# Reshaping a nanobody's contacts with a GRF-like zinc ribbon

The nanobody covered a surface of strands and loops on a GRF-like zinc ribbon domain-containing protein from Pleosporales. The strands presented aromatic rings, threonines and a lysine, while the loops carried several arginines.

Target sequence: MTTSSTPAYPSRCRRCDSRVTLMFTRSNNRIGNAGRPYYKCLTCTKFLCFADSRGLDPSNPLCSCGIPSRRQISGPARCVPRGLHYVCSQGGCSFYSPMHGDYGQISLDEEIASLFIQLSFI

Starting nanobody: QVQLVESGGGSVQAGGSLRLSCAASGYTLSTNVVGWFRQAPGKEREGVAALDGGDGSTYYADSVKGRFTVSLDNAKNTVYLQMNSLKPEDTALYYCAATDTRGFDLEDADFYTYWGQGTQVTVSA

The two are predicted to dock like this:
Amino acid sequence: MTTSSTPAYPSRCRRCDSRVTLMFTRSNNRIGNAGRPYYKCLTCTKFLCFADSRGLDPSNPLCSCGIPSRRQISGPARCVPRGLHYVCSQGGCSFYSPMHGDYGQISLDEEIASLFIQLSFI
Amino acid sequence: QVQLVESGGGSVQAGGSLRLSCAASGYTLSTNVVGWFRQAPGKEREGVAALDGGDGSTYYADSVKGRFTVSLDNAKNTVYLQMNSLKPEDTALYYCAATDTRGFDLEDADFYTYWGQGTQVTVSA
Repeated sequence: MTTSSTPAYPSRCRRCDSRVTLMFTRSNNRIGNAGRPYYKCLTCTKFLCFADSRGLDPSNPLCSCGIPSRRQISGPARCVPRGLHYVCSQGGCSFYSPMHGDYGQISLDEEIASLFIQLSFI
Repeated sequence: QVQLVESGGGSVQAGGSLRLSCAASGYTLSTNVVGWFRQAPGKEREGVAALDGGDGSTYYADSVKGRFTVSLDNAKNTVYLQMNSLKPEDTALYYCAATDTRGFDLEDADFYTYWGQGTQVTVSA
């Protein structure tokens, strides 16, 4: 099957070498990110990455760290509402790449976005 | 080392104005996400206004739309929050925050990496 179906999550902060902490987003975040697990360095107050497999796929573009990126969706208030994009899956670099179709960044309507979240595509 | 330093807080009567400043060192604001958050005593920290320097997106909480404006001065590496028509319910400790990670909701404090110490805003009735 896959040799690495989930990226290795950092056990230590790359900036200060402190142990990272598993945390959960607040329940009043938008539905897709309410109660979602993530790793944070409490010494640096640095969000590193989500701790789940949502949006991960071996076929995603590689980030600057050389590993497959995580597919995500932007919020409704962005310049491209609910726009699809890729970010570093480990929080190790600033990789950010919008997904483009024939007519610019791909954007999902609310029903499709909800389905993709439910299926862990984002 | 990244530092964010807020200034411009103080006391003002309802209907007045204040401008908060957040100067960054060790971190370029113009290509990243920067936001203003506030926390009143006994309440959770909430997003107030934010700017993504990379795509020009902005966020304003419904309670401040039309009254508050976020802006960025690239030359000074400083973000501002202009607060007009202030109300007693705007009383809070205001924080500047920034993040090198994108794609999240601009108002969600969980995703911001760098934080200032905060500046107090007090609005008297």

All structures and binding effects described here were predicted by computation, and none was measured in a laboratory. Residues are numbered sequentially along each chain, without an antibody numbering scheme. Each mutant was made from the working design, the best one so far, and compared with it.

## CDR2 and CDR3 along the target's loops

The CDR2 substitution Ser57→Trp scored far below the starting design. The serine had rested against target Arg78 and hydrogen-bonded to the backbone of target Cys79, whereas the mutant could not be placed reliably on the target. A bulky indole probably did not fit where a small hydroxyl had approached the main chain.

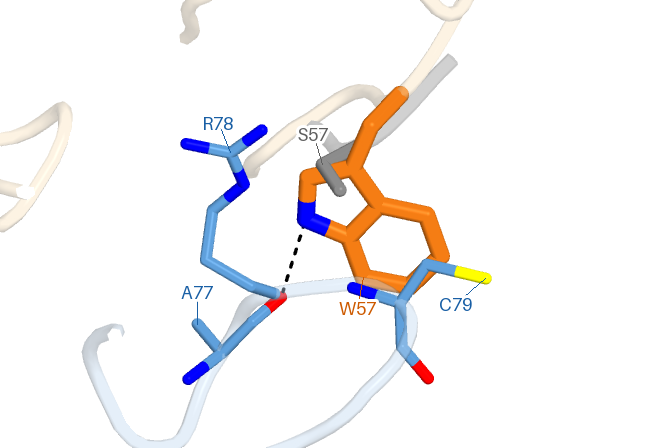
Binder Ser57→Trp is shown with the old side chain in gray, the new one in orange, and target Ala77, Arg78 and Cys79 in blue. Each close-up shows one of several predicted models, with close polar atoms joined by dashes; the text follows the consensus of the predictions, so the two can differ.

Pairing Ser57→Asn with Asp100→Phe in CDR3 also made predicted binding much weaker. No dependable pose emerged. Asparagine replaced the serine next to target Cys79, and phenylalanine could not keep the aspartate's salt bridge with target Lys46. Either change could have been responsible.

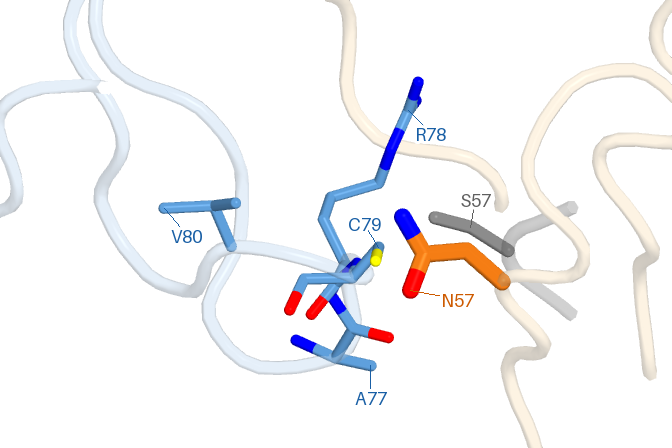
Binder Ser57→Asn is shown beside target Ala77, Arg78, Cys79 and Val80.

The calculation strongly disfavored the CDR3 pair Gly103→Ser and Tyr112→Asp. The glycine had only grazed target Gln72, His85 and Tyr96, and the tyrosine had brushed target Thr45. Such light contacts did not explain why the mutant lacked a reliable pose, though a change in loop shape was one possibility.

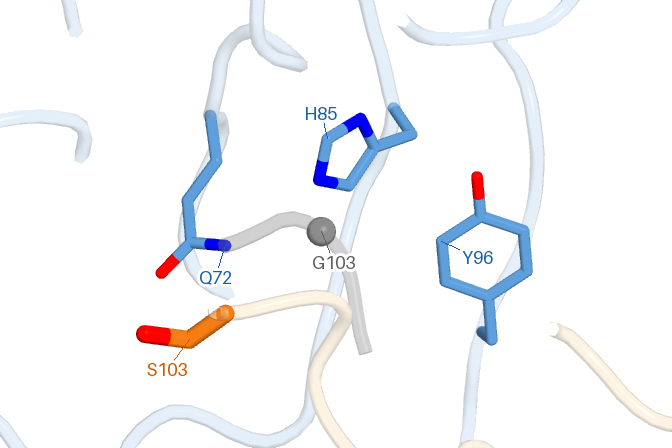
Binder Gly103→Ser is laid onto the earlier design's pose near target Gln72, His85 and Tyr96.

With Asp55→Tyr in CDR2, the nanobody was predicted to bind worse. A salt bridge with target Arg78 gave way to packing against target Tyr96, and binder Asp52 stopped packing against that arginine. The new ring contact apparently did not repay the loss of the charge pair.

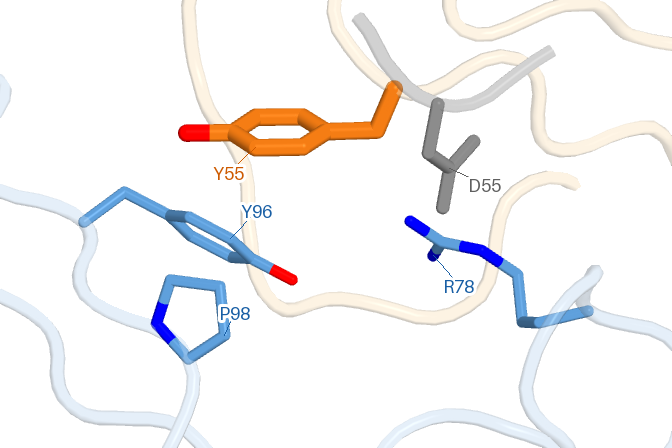
Binder Asp55→Tyr appears with target Arg78, Tyr96 and Pro98.

Leu106→Val with Tyr114→Phe, both in CDR3, scored below the starting design. Leucine had lain against target Arg78, which the shorter valine scarcely reached. Phenylalanine still met target Arg15 but lacked the hydroxyl to keep the tyrosine's hydrogen bond. Either loss might have outweighed the new packing of binder Ser57 against target Cys79, and the starting sequence remained the working design.

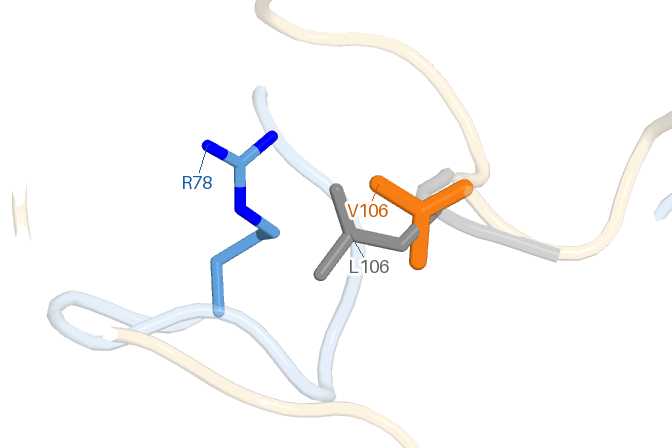
Binder Leu106→Val is drawn next to target Arg78.

## The aromatic patch and the target's Arg78

Asp110→Leu in CDR3 was predicted to stabilize the complex greatly. Aspartate had packed against target Tyr38, and leucine reached both that ring and target Phe47. A nonpolar side chain likely suited this patch better than a carboxylate, which is costly to withdraw from water.

Elsewhere, binder Tyr59 settled against target Ala77 and the backbone of binder Gly103 hydrogen-bonded to target His85, although binder Asp52 lost its packing with target Arg78. This mutant became the working design.

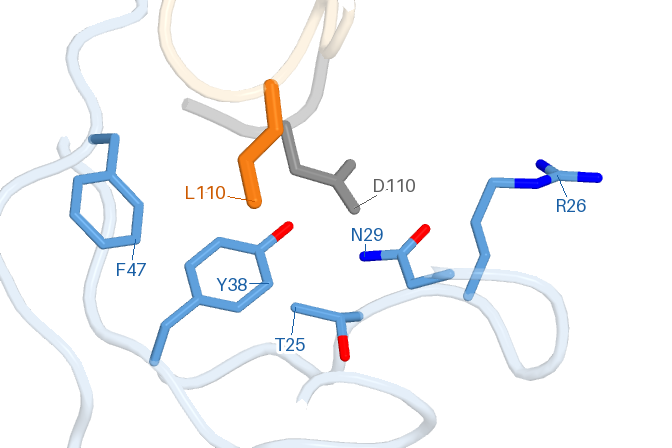
Binder Asp110→Leu is shown among target Thr25, Arg26, Asn29, Tyr38 and Phe47.

Predicted binding was far weaker when Asp52→Ile in CDR2 accompanied Phe104→Ile in CDR3. The aspartate had formed a salt bridge with target Arg78. The phenylalanine had hydrogen-bonded to that arginine through its backbone while lying against target Phe47, Phe50 and Gln72. Both isoleucines merely skimmed the arginine.

Binder Asp55 lost its salt bridge too, and binder Gly103 and Thr113 gave up contacts while Asp105 and Leu110 gained some. Losing the acidic partners of target Arg78 was a plausible cause, but neither substitution was tested alone.

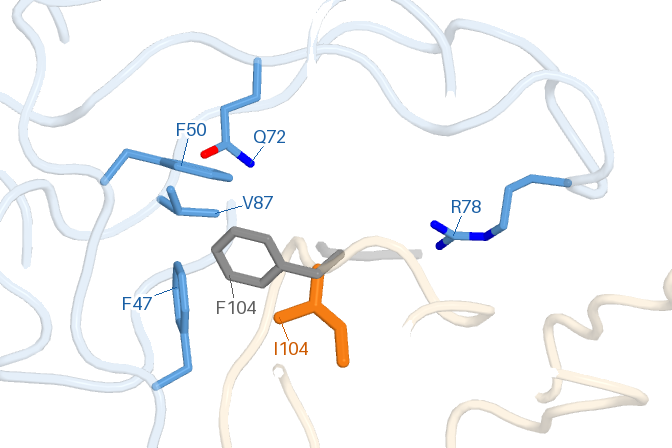
Binder Phe104→Ile appears with target Phe47, Phe50, Gln72, Arg78 and Val87.

The CDR3 mutant carrying Phe104→Gly and Phe111→Tyr scored above the working design. Glycine kept the backbone hydrogen bond to target Arg78 but gave up the ring's packing. At binder position 111, tyrosine retained contact with target Phe47 but not Phe50. Binder Arg102 gained packing against target Ser94, while binder Gly103 lost its bond to target His85. These contacts did not readily explain the gain. Both substitutions were carried forward.

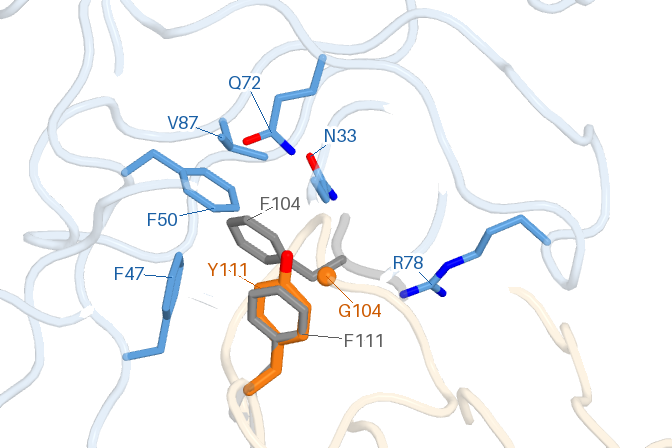
Binder Phe104→Gly and Phe111→Tyr are shown with target Asn33, Phe47, Phe50, Gln72, Arg78 and Val87.

Gly53→Pro in CDR2, together with Leu110→Ile in CDR3, was favored by the calculation. Neither glycine nor proline made a lasting target contact, and isoleucine covered target Tyr38 and Phe47 as leucine had. Binder Asp52 regained its packing against target Arg78, and binder Arg102 made a backbone hydrogen bond to that arginine while leaving target Ser94. Proline may have stiffened CDR2, or isoleucine's branching may have improved the fit. The working design took on both.

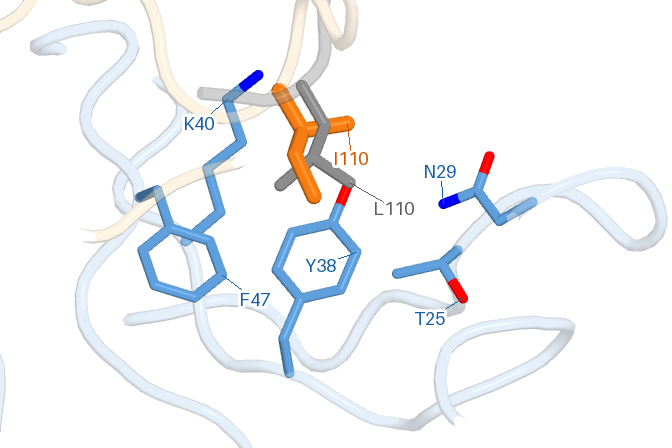
Binder Leu110→Ile is drawn among target Thr25, Asn29, Tyr38, Lys40 and Phe47.

Gly56→Ser in CDR2 plus Tyr111→His in CDR3 left predicted binding about the same. Serine, like glycine, only brushed target Cys79, and histidine took over the contact with target Phe47, suggesting that another flat ring could serve there. New contacts from binder Thr101 to target Ser94 and from binder Asp105 to target Asn33 brought no evident net benefit, and the pair was not kept.

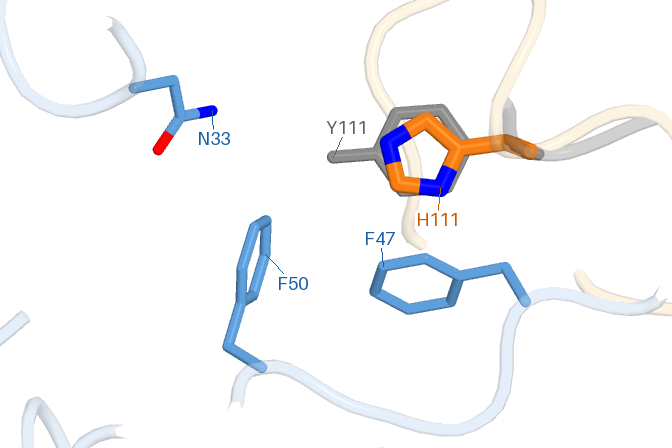
Binder Tyr111→His appears beside target Asn33, Phe47 and Phe50.

The CDR2 charge reversal Asp55→Lys was predicted to destabilize the complex. The salt bridge with target Arg78 disappeared, and lysine made only glancing contact with target Cys79. That arginine also lost its packing with binder Asp52 and its bond to the backbone of binder Arg102, although the two arginines' like charges were no longer close. Together with the earlier tyrosine mutant, this pointed to a preference for negative charge at binder position 55.

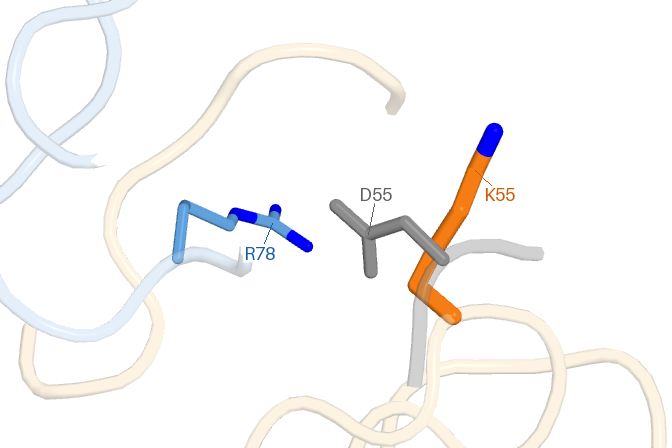
Binder Asp55→Lys is shown with target Arg78.

## The target's strands and their edges

Ile110→Asp and Tyr111→Phe, which restored two starting CDR3 residues, scored below the working design. Aspartate packed against target Tyr38 and hydrogen-bonded to it, but lacked isoleucine's contact with target Phe47. Phenylalanine kept target Phe47 and regained Phe50, and binder Asp105 and Tyr114 added contacts. Given the earlier effect of Asp110→Leu alone, returning a charge to the aromatic patch was the likelier cost, even with a new hydrogen bond.

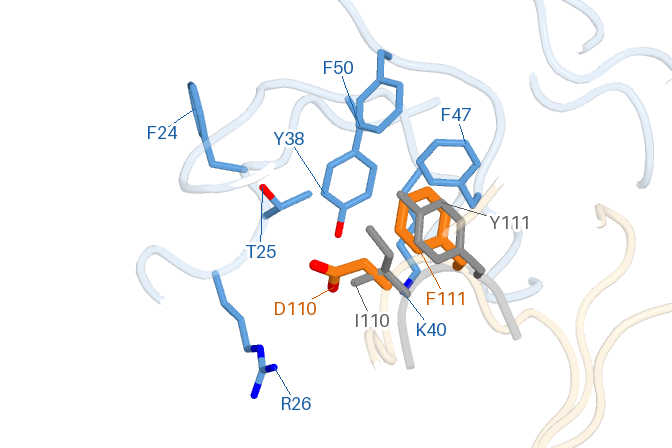
Binder Ile110→Asp and Tyr111→Phe are drawn with target residues including Tyr38, Lys40, Phe47 and Phe50.

The calculation disfavored Thr113→Tyr in CDR3. Both residues leaned on target Lys46, but the mutant lost the backbone hydrogen bond to target Thr45, even as binder Asp105 gained a bond to target Asn33. Because tyrosine has the same backbone groups as threonine, its larger side chain may have shifted the main chain out of position.

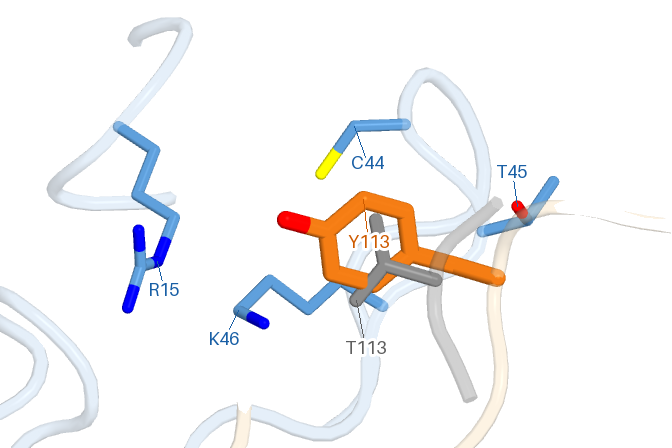
Binder Thr113→Tyr appears near target Arg15, Cys44, Thr45 and Lys46.

With Gly104→Phe and Tyr112→Phe in CDR3, the mutant scored about level with the working design. The glycine by then only grazed target Arg78. The restored phenylalanine made a backbone hydrogen bond to it and lay against target Phe47, Phe50 and Val87. Binder Thr101 and Gly103 also gained contacts, while either ring at position 112 scarcely reached target Thr45. A fuller interface thus did not ensure stronger predicted binding, and neither substitution was retained.

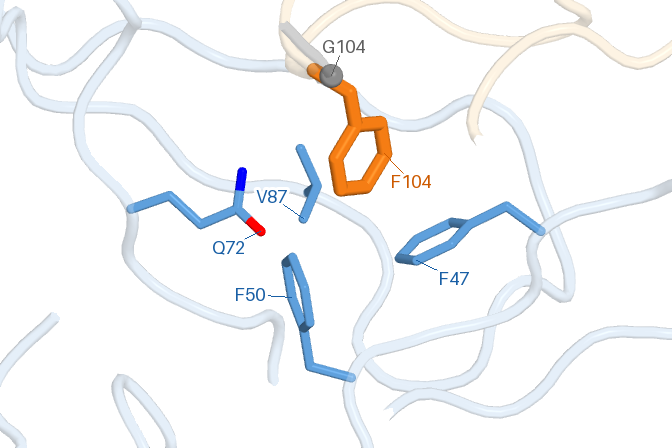
Binder Gly104→Phe is shown with target Phe47, Phe50, Gln72 and Val87.

Combining Asp55→Glu in CDR2 with Ile110→Arg in CDR3 gave a mutant predicted to bind far worse. The aspartate had paired with target Arg78 and the isoleucine had covered target Tyr38 and Phe47, but no trustworthy pose showed where their replacements went. Glutamate preserved the charge, so a long, positive arginine on the aromatic patch seemed the likelier problem, although the two effects were not separated.

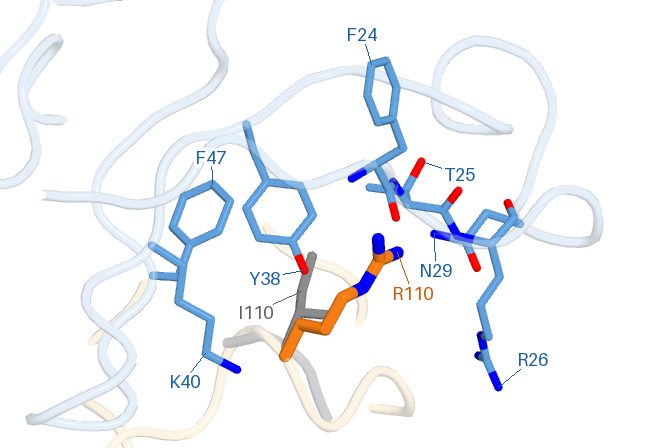
Binder Ile110→Arg is laid onto the earlier design's pose near target residues including Arg26, Tyr38, Lys40 and Phe47.

## The interface as a whole

The best design overall carried Gly53→Pro, Phe104→Gly, Asp110→Ile and Phe111→Tyr, and its predicted binding was far stronger than that of the starting nanobody.

Final sequence: QVQLVESGGGSVQAGGSLRLSCAASGYTLSTNVVGWFRQAPGKEREGVAALDPGDGSTYYADSVKGRFTVSLDNAKNTVYLQMNSLKPEDTALYYCAATDTRGGDLEDAIYYTYWGQGTQVTVSA

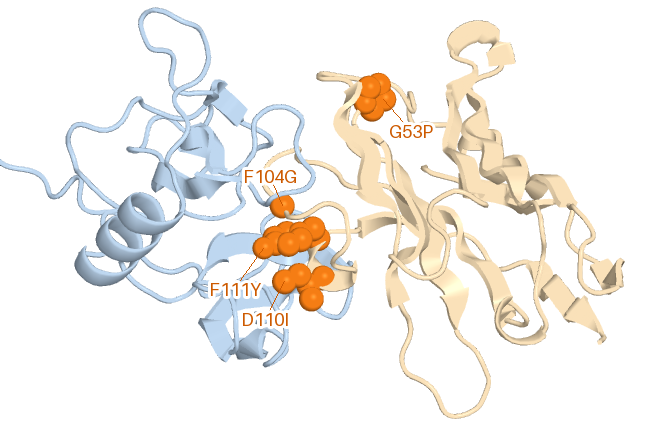
The final complex is shown with the target in pale blue, the binder in pale orange, and side chains that differ from the start as orange spheres.

The predictions most clearly favored a branched, nonpolar side chain, leucine or isoleucine, at binder position 110, against target Tyr38 and Phe47. Beside it, each ring tried at position 111 met target Phe47, while position 104 accommodated either glycine or phenylalanine. Around target Arg78, they favored keeping the binder's acidic Asp52 and Asp55 and its small, polar Ser57.

The modelled interface also included salt bridges from binder Asp100 to target Arg15 and Lys46 and from binder Asp105 to target Arg30. Binder Thr113 and Tyr114 supplied hydrogen bonds to target Thr45 and Arg15, respectively.

The calculations argued against charge at binder position 110, loss of the acid at 55, and bulky rings at 57 or 113. Overall, they favored a binder that covered the target's aromatic patch with nonpolar side chains and met its basic residues with acids.